Biochemist: The target is a Haloferacaceae acetyltransferase (GNAT) domain-containing protein.

Target sequence: MGTSHDADVRPATGGDLVAVMRLLDAAVLEADAAVVSDRIDEGAVLVADGDGRVVGALVLDADADTAHVDAVAVQTERRGRGIGSALVEAAAASVDGDLTAEFDERVRPFYESLGFDVSAADENSENSDRTRLRGRLRGSR

Starting nanobody, numbered sequentially: QVQLVESGGGLVQVGGSLRLSCVVSGSGISFLLIGWYRQAPGKRREMVADIYWNGLAEYAGSVKGRFTISRDNAKKTSYLQMNNVKPEDTGVYYCRLRRKEDYWGQGTQVTVSS

This is the structural model for those sequences.
């Protein structure tokens, strides 16, 4: 209550590809445009639409019982206003099972606040001294 | 294994109505984007309508205003309500679930007669 943001979460369509790719690029997320285009065609990309502009995006891999969040990006000046939470909540509601994500420690509080159970993913990364974490949000069944 | 089963096809008079159903079954299936396609004899299969997980729908121009696509997520079912049908609506109607692989049903025949 009290939040003033007004972004509607909806599926991305073909016209959203450029905006989604810009968000992913600005978030320094490596993404293949052909792959993202395929995910849009599957209904597996969500966008946050703020005043007619795409201000956030979430890309799912939803080819199994457990859907995986491949990427979440929110326009920098709009971060911290619940847009990322809205995207993840809509993604969880759109799938029939659990939702998973992998991330580093910096974003752990974000996923914990949404109810994800967090565990170590791969602590023996050869090229990283950061712990990779895996989160799982149980589906509503 | 994922399976799509269409039903509700049959004979309908010009100007009449018909409701098709597509039930999606199988474990581990996310019901994100489902659509209806049709194929008239000697023609390519063409898109009729798509519906996203949130109910957003898109239609081919030839059916817009006459057909309505809907979905029941709890039953993993999509419906196609066909109103004011025309002879050109005759064909086999298929539902399609878009994933990394496309899943299609076996089809249900709709025949529009005077």
């Amino acid at each position: 209550m009290g939040t003033s943001h007004d972004a509607d979460v909806r599926p991305a369509t073909g016209g959203d590809l450029v905006a989604v790719m810009r968000l992913l690029d600005a978030a320094v997320l490596e993404a293949d445009a052909a792959v993202v285009s395929d995910r849009i065609d599957e209904g597996a990309v969500l966008v946050a639409d703020g005043d007619g502009r795409v201000v956030g995006a979430l890309v799912l891999d939803a080819d199994a019982d457990t859907a995986h969040v491949d990427a979440v990006a929110v326009q920098t000046e709009r971060r911290g206003r619940g847009i990322g939470s809205a995207l993840v909540e809509a993604a969880a509601a759109s799938v029939d099972g659990d939702l998973t994500a992998e991330f580093d420690e910096r974003v752990r509080p974000f996923y914990e606040s949404l109810g994800f159970d967090v565990s170590a993913a791969d602590e023996n990364s050869e090229n990283s001294d950061r712990t990779r974490l895996r989160g799982r949000l149980r589906g509503s069944r | 294994q994922v399976q799509l089963v269409e039903s509700g096809g049959g004979l309908v008079q010009v100007g009449g109505s018909l409701r098709l159903s597509c039930v999606v079954s199988g474990s581990g299936i996310s019901f994100l984007l489902i659509g209806w396609y049709r194929q008239a004899p000697g023609k390519r299969r063409e898109m009729v309508a798509d519906i996203y997980w949130n109910g957003l729908a898109e239609y081919a121009g030839s059916v817009k205003g006459r057909f309505t696509i809907s979905r029941d997520n709890a039953k993993k079912t999509s419906y196609l309500q066909m109103n004011n049908v025309k002879p050109e609506d005759t064909g086999v109607y298929y539902c399609r679930l878009r994933r990394k692989e496309d899943y299609w049903g076996q089809g249900t025949q709709v025949t529009v007669s005077s």

Structural biologist: Every structure and binding outcome here is computed rather than measured.

Biochemist: What does R99M do in the nanobody's CDR3?

Structural biologist: It is predicted to be neutral. Arginine forms a salt bridge with target D63 and hydrogen bonds to the backbone of target A62 and D63. Methionine only grazes the target, so those bonds appear dispensable. The starting design remains our template, the best so far.

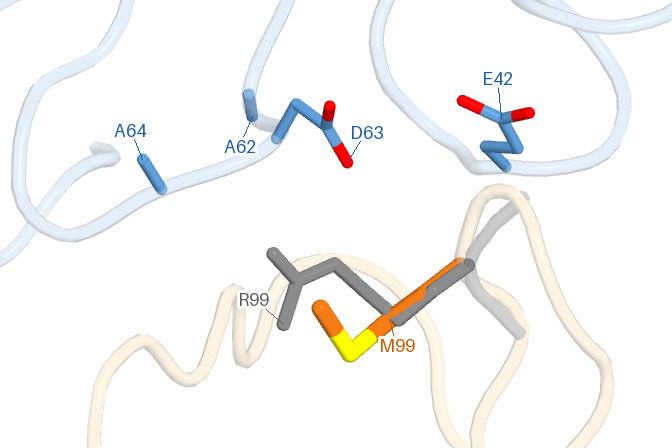
R99M beside target E42, A62, D63 and A64, with the old side chain gray, the new orange and target residues blue. Here and below, any dashes link polar atoms that lie close in one sampled model; the text goes by what most predictions agree on, which may be fewer bonds.

Biochemist: And I29V+R98H, in CDR1 and CDR3?

Structural biologist: The pair scores above the template and replaces it. Both positions touch the target only lightly, before and after. Binder W53 gains a hydrogen bond to target G43's backbone, while binder K100 loses both an unfavorable approach to target R39 and a salt bridge with target D61. Neither replacement can be credited alone.

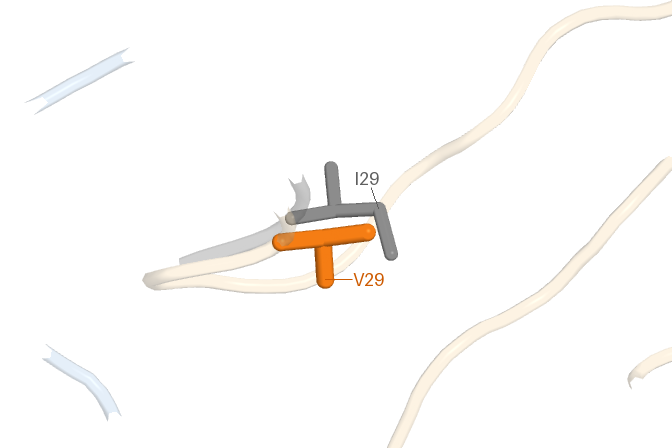
I29V, with no target residue near enough to draw.

Biochemist: What about L32Y in CDR1?

Structural biologist: It is predicted to bind far worse. Leucine rests against target G43, A44 and S94; tyrosine also reaches target L60, A62 and V95. Despite the added contacts, its large, polar-tipped ring may fit this site poorly.

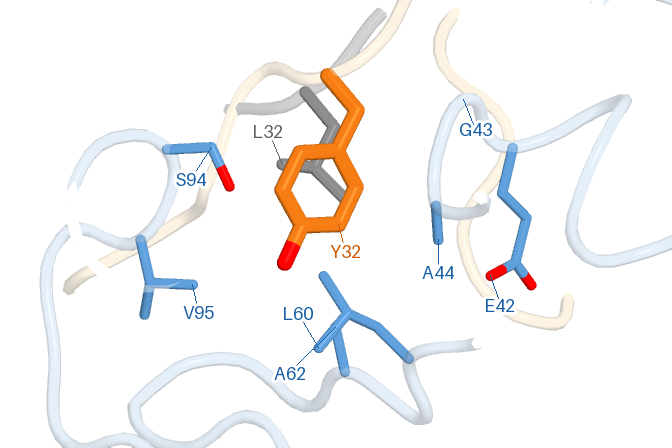
L32Y among target G43, A44, L60, A62, S94 and V95.

Biochemist: How does L32Q+K100Y fare?

Structural biologist: It scores far below the template, with no reliable pose. Glutamine puts a polar amide where leucine packs, a plausible cost. However, binder K100, whose backbone hydrogen bonds to target E42, changes too.

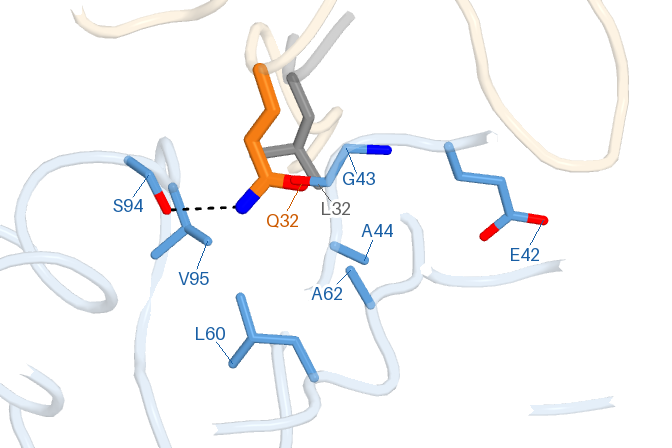
L32Q near target G43, A44 and S94.

Biochemist: What happens with G28N+L32Y+H98Y+K100E?

Structural biologist: This step is predicted to be strongly deleterious, and the binder's placement is uncertain. L32Y is already costly alone. Glutamate at binder position 100 might also repel target E42, but the separate effects are unresolved.

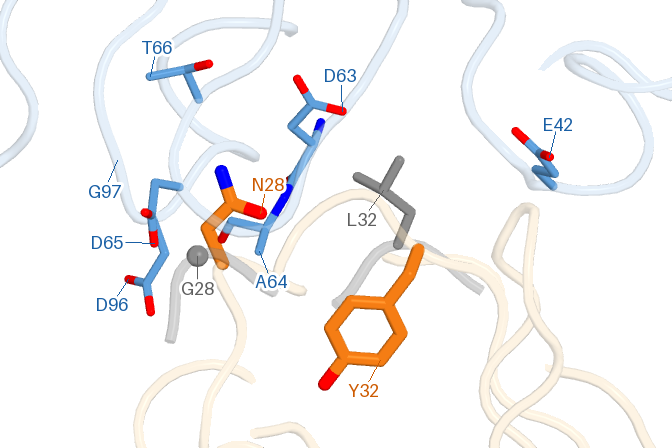
L32Y and G28N with target E42, D63, D65 and D96.

Biochemist: And L33Y+Y52F+L56H+E58R, across CDR1 and CDR2?

Structural biologist: Predicted binding is much worse. Binder position 33 shifts its packing from target E42 and G43 to D41 and E42. Phenylalanine keeps tyrosine's contacts with target P11 and G43, histidine loses a glancing contact with P11, and position 58 still brushes target T13. The shift at 33 is one possible cause.

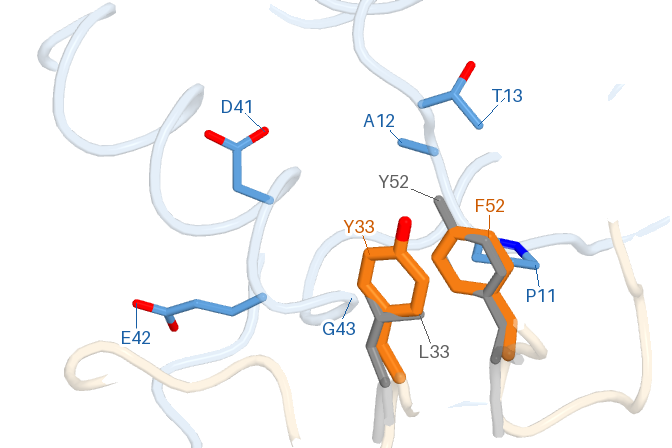
Y52F and L33Y with target P11, D41, E42 and G43.

Biochemist: What does G28S+D102S change?

Structural biologist: It scores level with the template, which stays. Serine 28 packs against target D65, which glycine only skims, and binder position 102 makes no lasting contact either way. Binder W53 loses its hydrogen bond to target G43 without evident net cost.

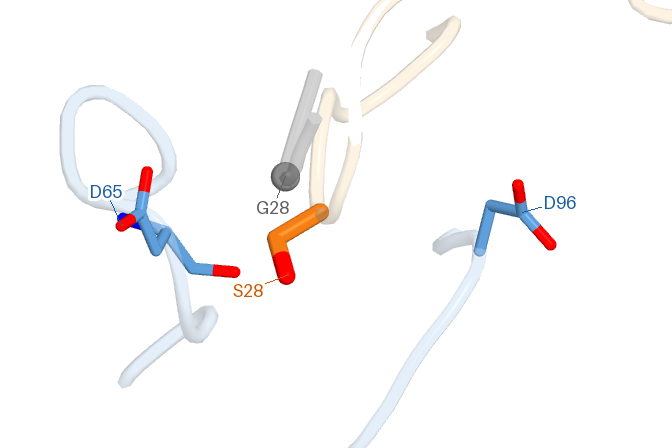
G28S beside target D65 and D96.

Biochemist: How about V29I+F31Y+L33Y+Y52S?

Structural biologist: That falls far below the template and yields no dependable pose. Binder positions 29 and 31 contribute little contact, whereas L33 and Y52 both lie against target G43. Enlarging one and shrinking the other may disrupt that shared patch.

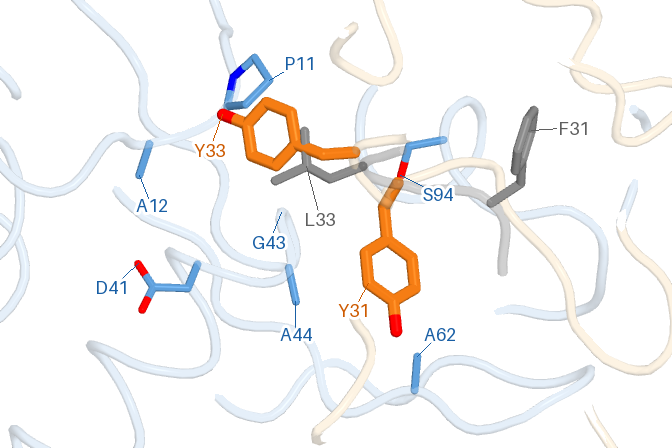
L33Y and F31Y with target P11, D41, G43 and A44.

Biochemist: And L32H+W53Q+E58H+R99N?

Structural biologist: It is predicted to be highly deleterious, leaving the pose unsettled. Binder L32 and W53 both pack against target S94, with W53 also covering target P11 and L46. Making both polar probably weakens hydrophobic packing, though no replacement is isolated.

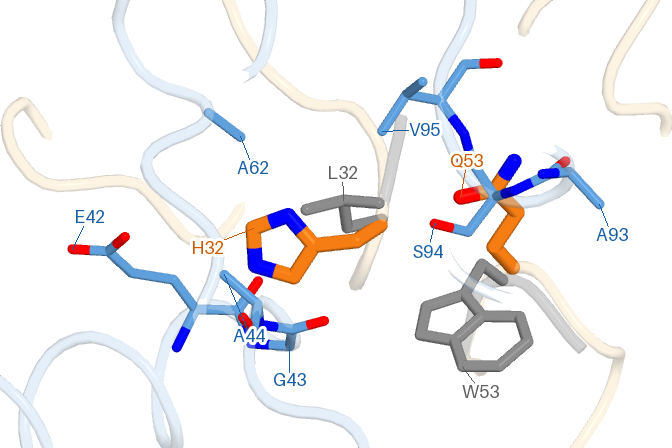
L32H and W53Q laid onto the template's pose, near target G43, A44 and S94.

Biochemist: What does Y52R do in CDR2?

Structural biologist: It scores far below the template. Arginine retains contact with target P11 but leaves target G43, and binder W53 loses its hydrogen bond there. A regained salt bridge between binder K100 and target D61 does not compensate. A flat ring seems better suited to this proline and glycine surface.

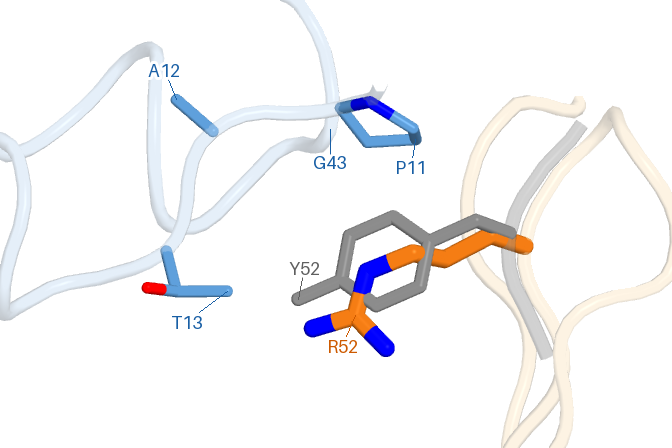
Y52R beside target P11, A12, T13 and G43.

Biochemist: And its neighbor, W53Y?

Structural biologist: It is predicted to bind worse. Tyrosine keeps contact with target S94 but loses target P11, L46 and the hydrogen bond to G43. Binder K100 also approaches the like-charged target R39. Tryptophan's double ring probably spans a patch that a single ring cannot.

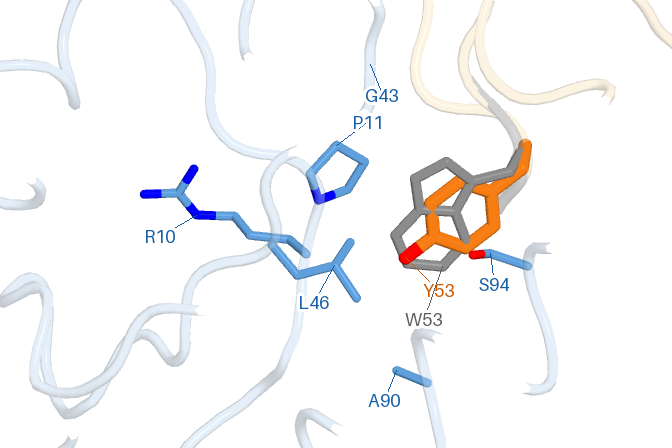
W53Y among target P11, G43, L46 and S94.

Biochemist: What about Y52K?

Structural biologist: Lysine is predicted to be strongly deleterious, with no trustworthy pose to inspect. As with arginine, a flexible, charged chain seems a poor substitute for the ring lying on target P11 and G43.

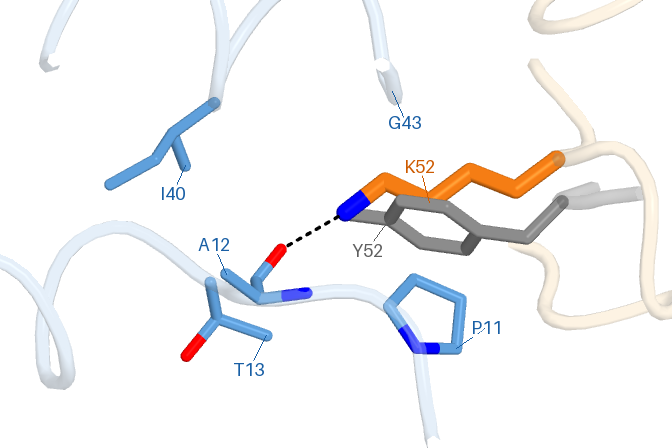
Y52K near target P11, T13 and G43.

Biochemist: How does G28S+E58K compare?

Structural biologist: The prediction is neutral, so the template stays. Serine again settles against target D65. Binder position 58 only brushes target T13 with either charge, which may explain why the reversal is tolerated.

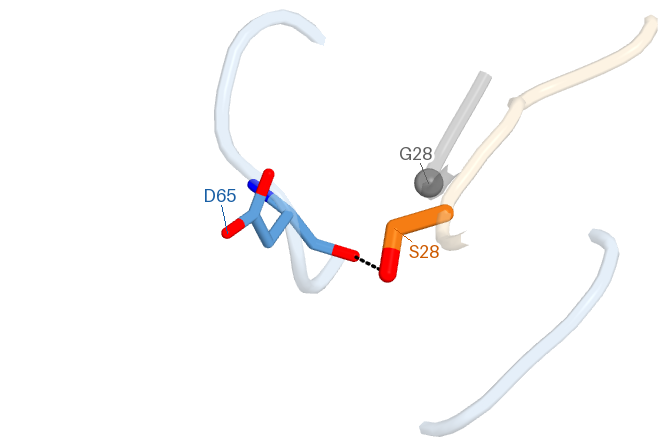
G28S next to target D65.

Biochemist: And G28A+S30P+F31L+L33S, all in CDR1?

Structural biologist: This step scores far below the template, and no convincing pose emerges. Proline could distort the loop near target V95 and D96, while serine may be too small to replace leucine against target E42 and G43.

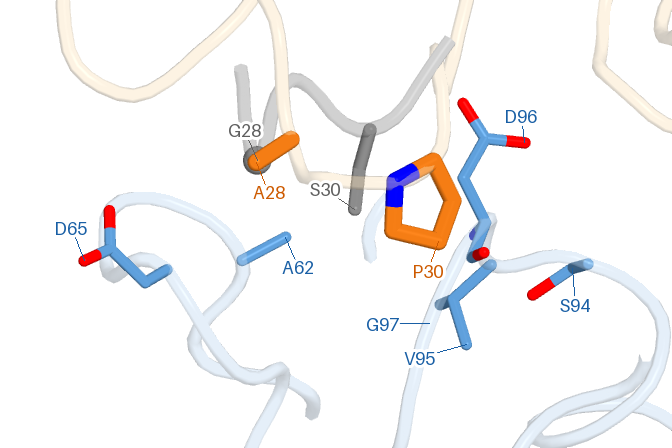
S30P and G28A laid onto the template's pose, near target D65, V95 and D96.

Biochemist: What comes of G28S+F31A+E58K+D102S?

Structural biologist: It is predicted to be beneficial and becomes the template. Binder K58 now packs against target T13, S28 grazes target D65 and D96, and W53 loses its hydrogen bond. Binder positions 31 and 102 still lack stable contacts. Only F31A is absent from the earlier neutral pairs, but the combination may matter, and the contacts do not clearly explain the gain.

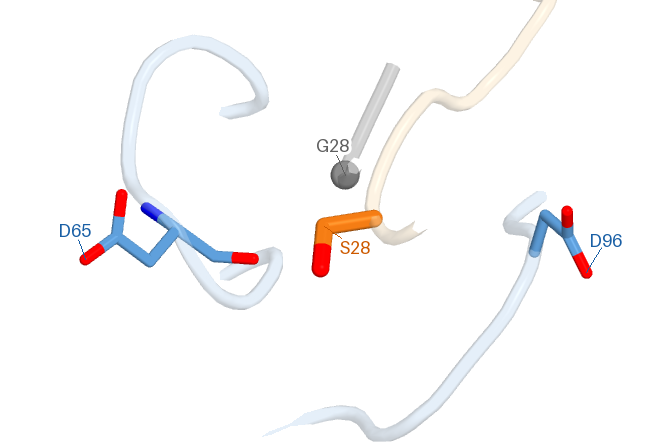
G28S with target D65 and D96.

Biochemist: What does S28N do?

Structural biologist: It is predicted to bind better and is carried forward. Where serine makes only light contact, asparagine forms a backbone hydrogen bond to target D96, and binder V29 gains one too. Asparagine may favor a loop shape that presents the main chain to that aspartate.

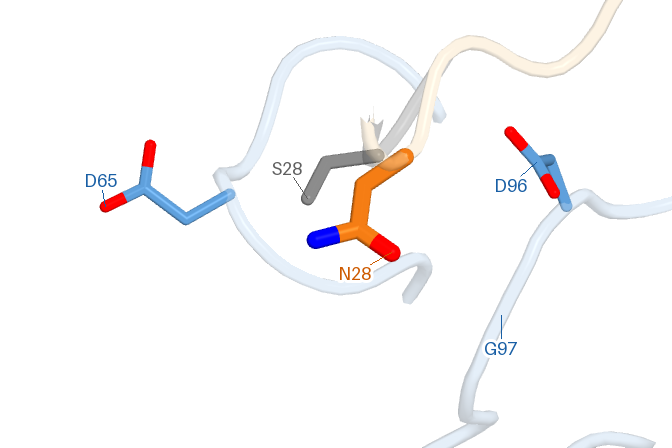
S28N beside target D65, D96 and G97.

Biochemist: And G26N+S27F+L32M+L33V?

Structural biologist: It scores far below the template, without a credible pose. Binder positions 26 and 27 originally just skim target D96, while the leucines cover target E42, G43, A44 and S94. Methionine and valine remain hydrophobic, so shape may matter too, though four simultaneous replacements obscure the cause.

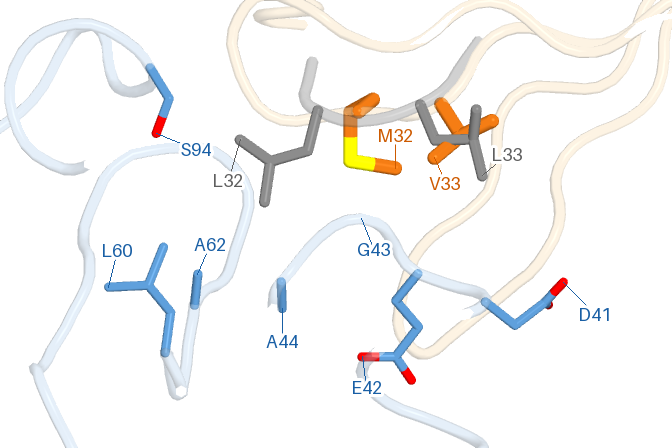
L32M and L33V with target E42, G43, A44 and S94.

Biochemist: Which design comes out best overall?

Structural biologist: The one carrying G28N+I29V+F31A+E58K+R98H+D102S. It is predicted to bind far better than the start, with a confidently modelled interface.

Final sequence: QVQLVESGGGLVQVGGSLRLSCVVSGSNVSALLIGWYRQAPGKRREMVADIYWNGLAKYAGSVKGRFTISRDNAKKTSYLQMNNVKPEDTGVYYCRLHRKESYWGQGTQVTVSS

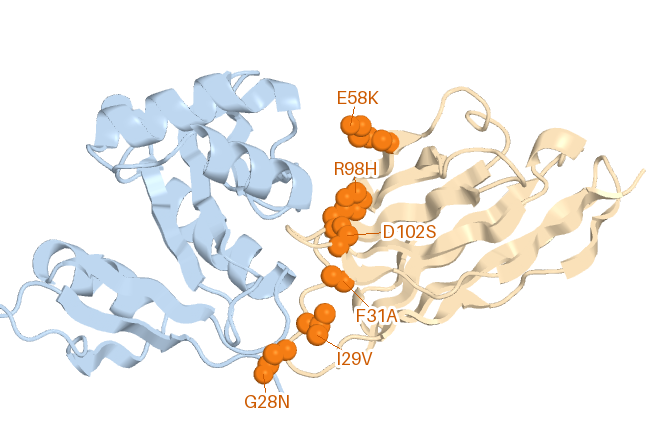
The final complex, with the target pale blue, the binder pale orange and side chains differing from the start as orange spheres.

Biochemist: So what does this target want from a binder?

Structural biologist: The predictions favor a hydrophobic core: binder L32 and L33 over target E42 to A44, an aromatic Y52 against target P11 and G43, and the broad W53 across target R10, P11, L46 and S94. The case for leucine at 33 rests only on combined replacements.

Around that core, they favor polar contacts with target D96: hydrogen bonds from binder N28, V29 and S30, and a salt bridge from framework K76. In CDR3, H98 and K100 meet target E42, while R99's salt bridge with target D63 appears optional. Binder position 58 seems to accept either charge.

They disfavor tyrosine at binder position 32, positive chains at 52 and a smaller ring at 53. Every step that alters the four core residues scores below its template, so the predictions favor preserving them and refining the rim.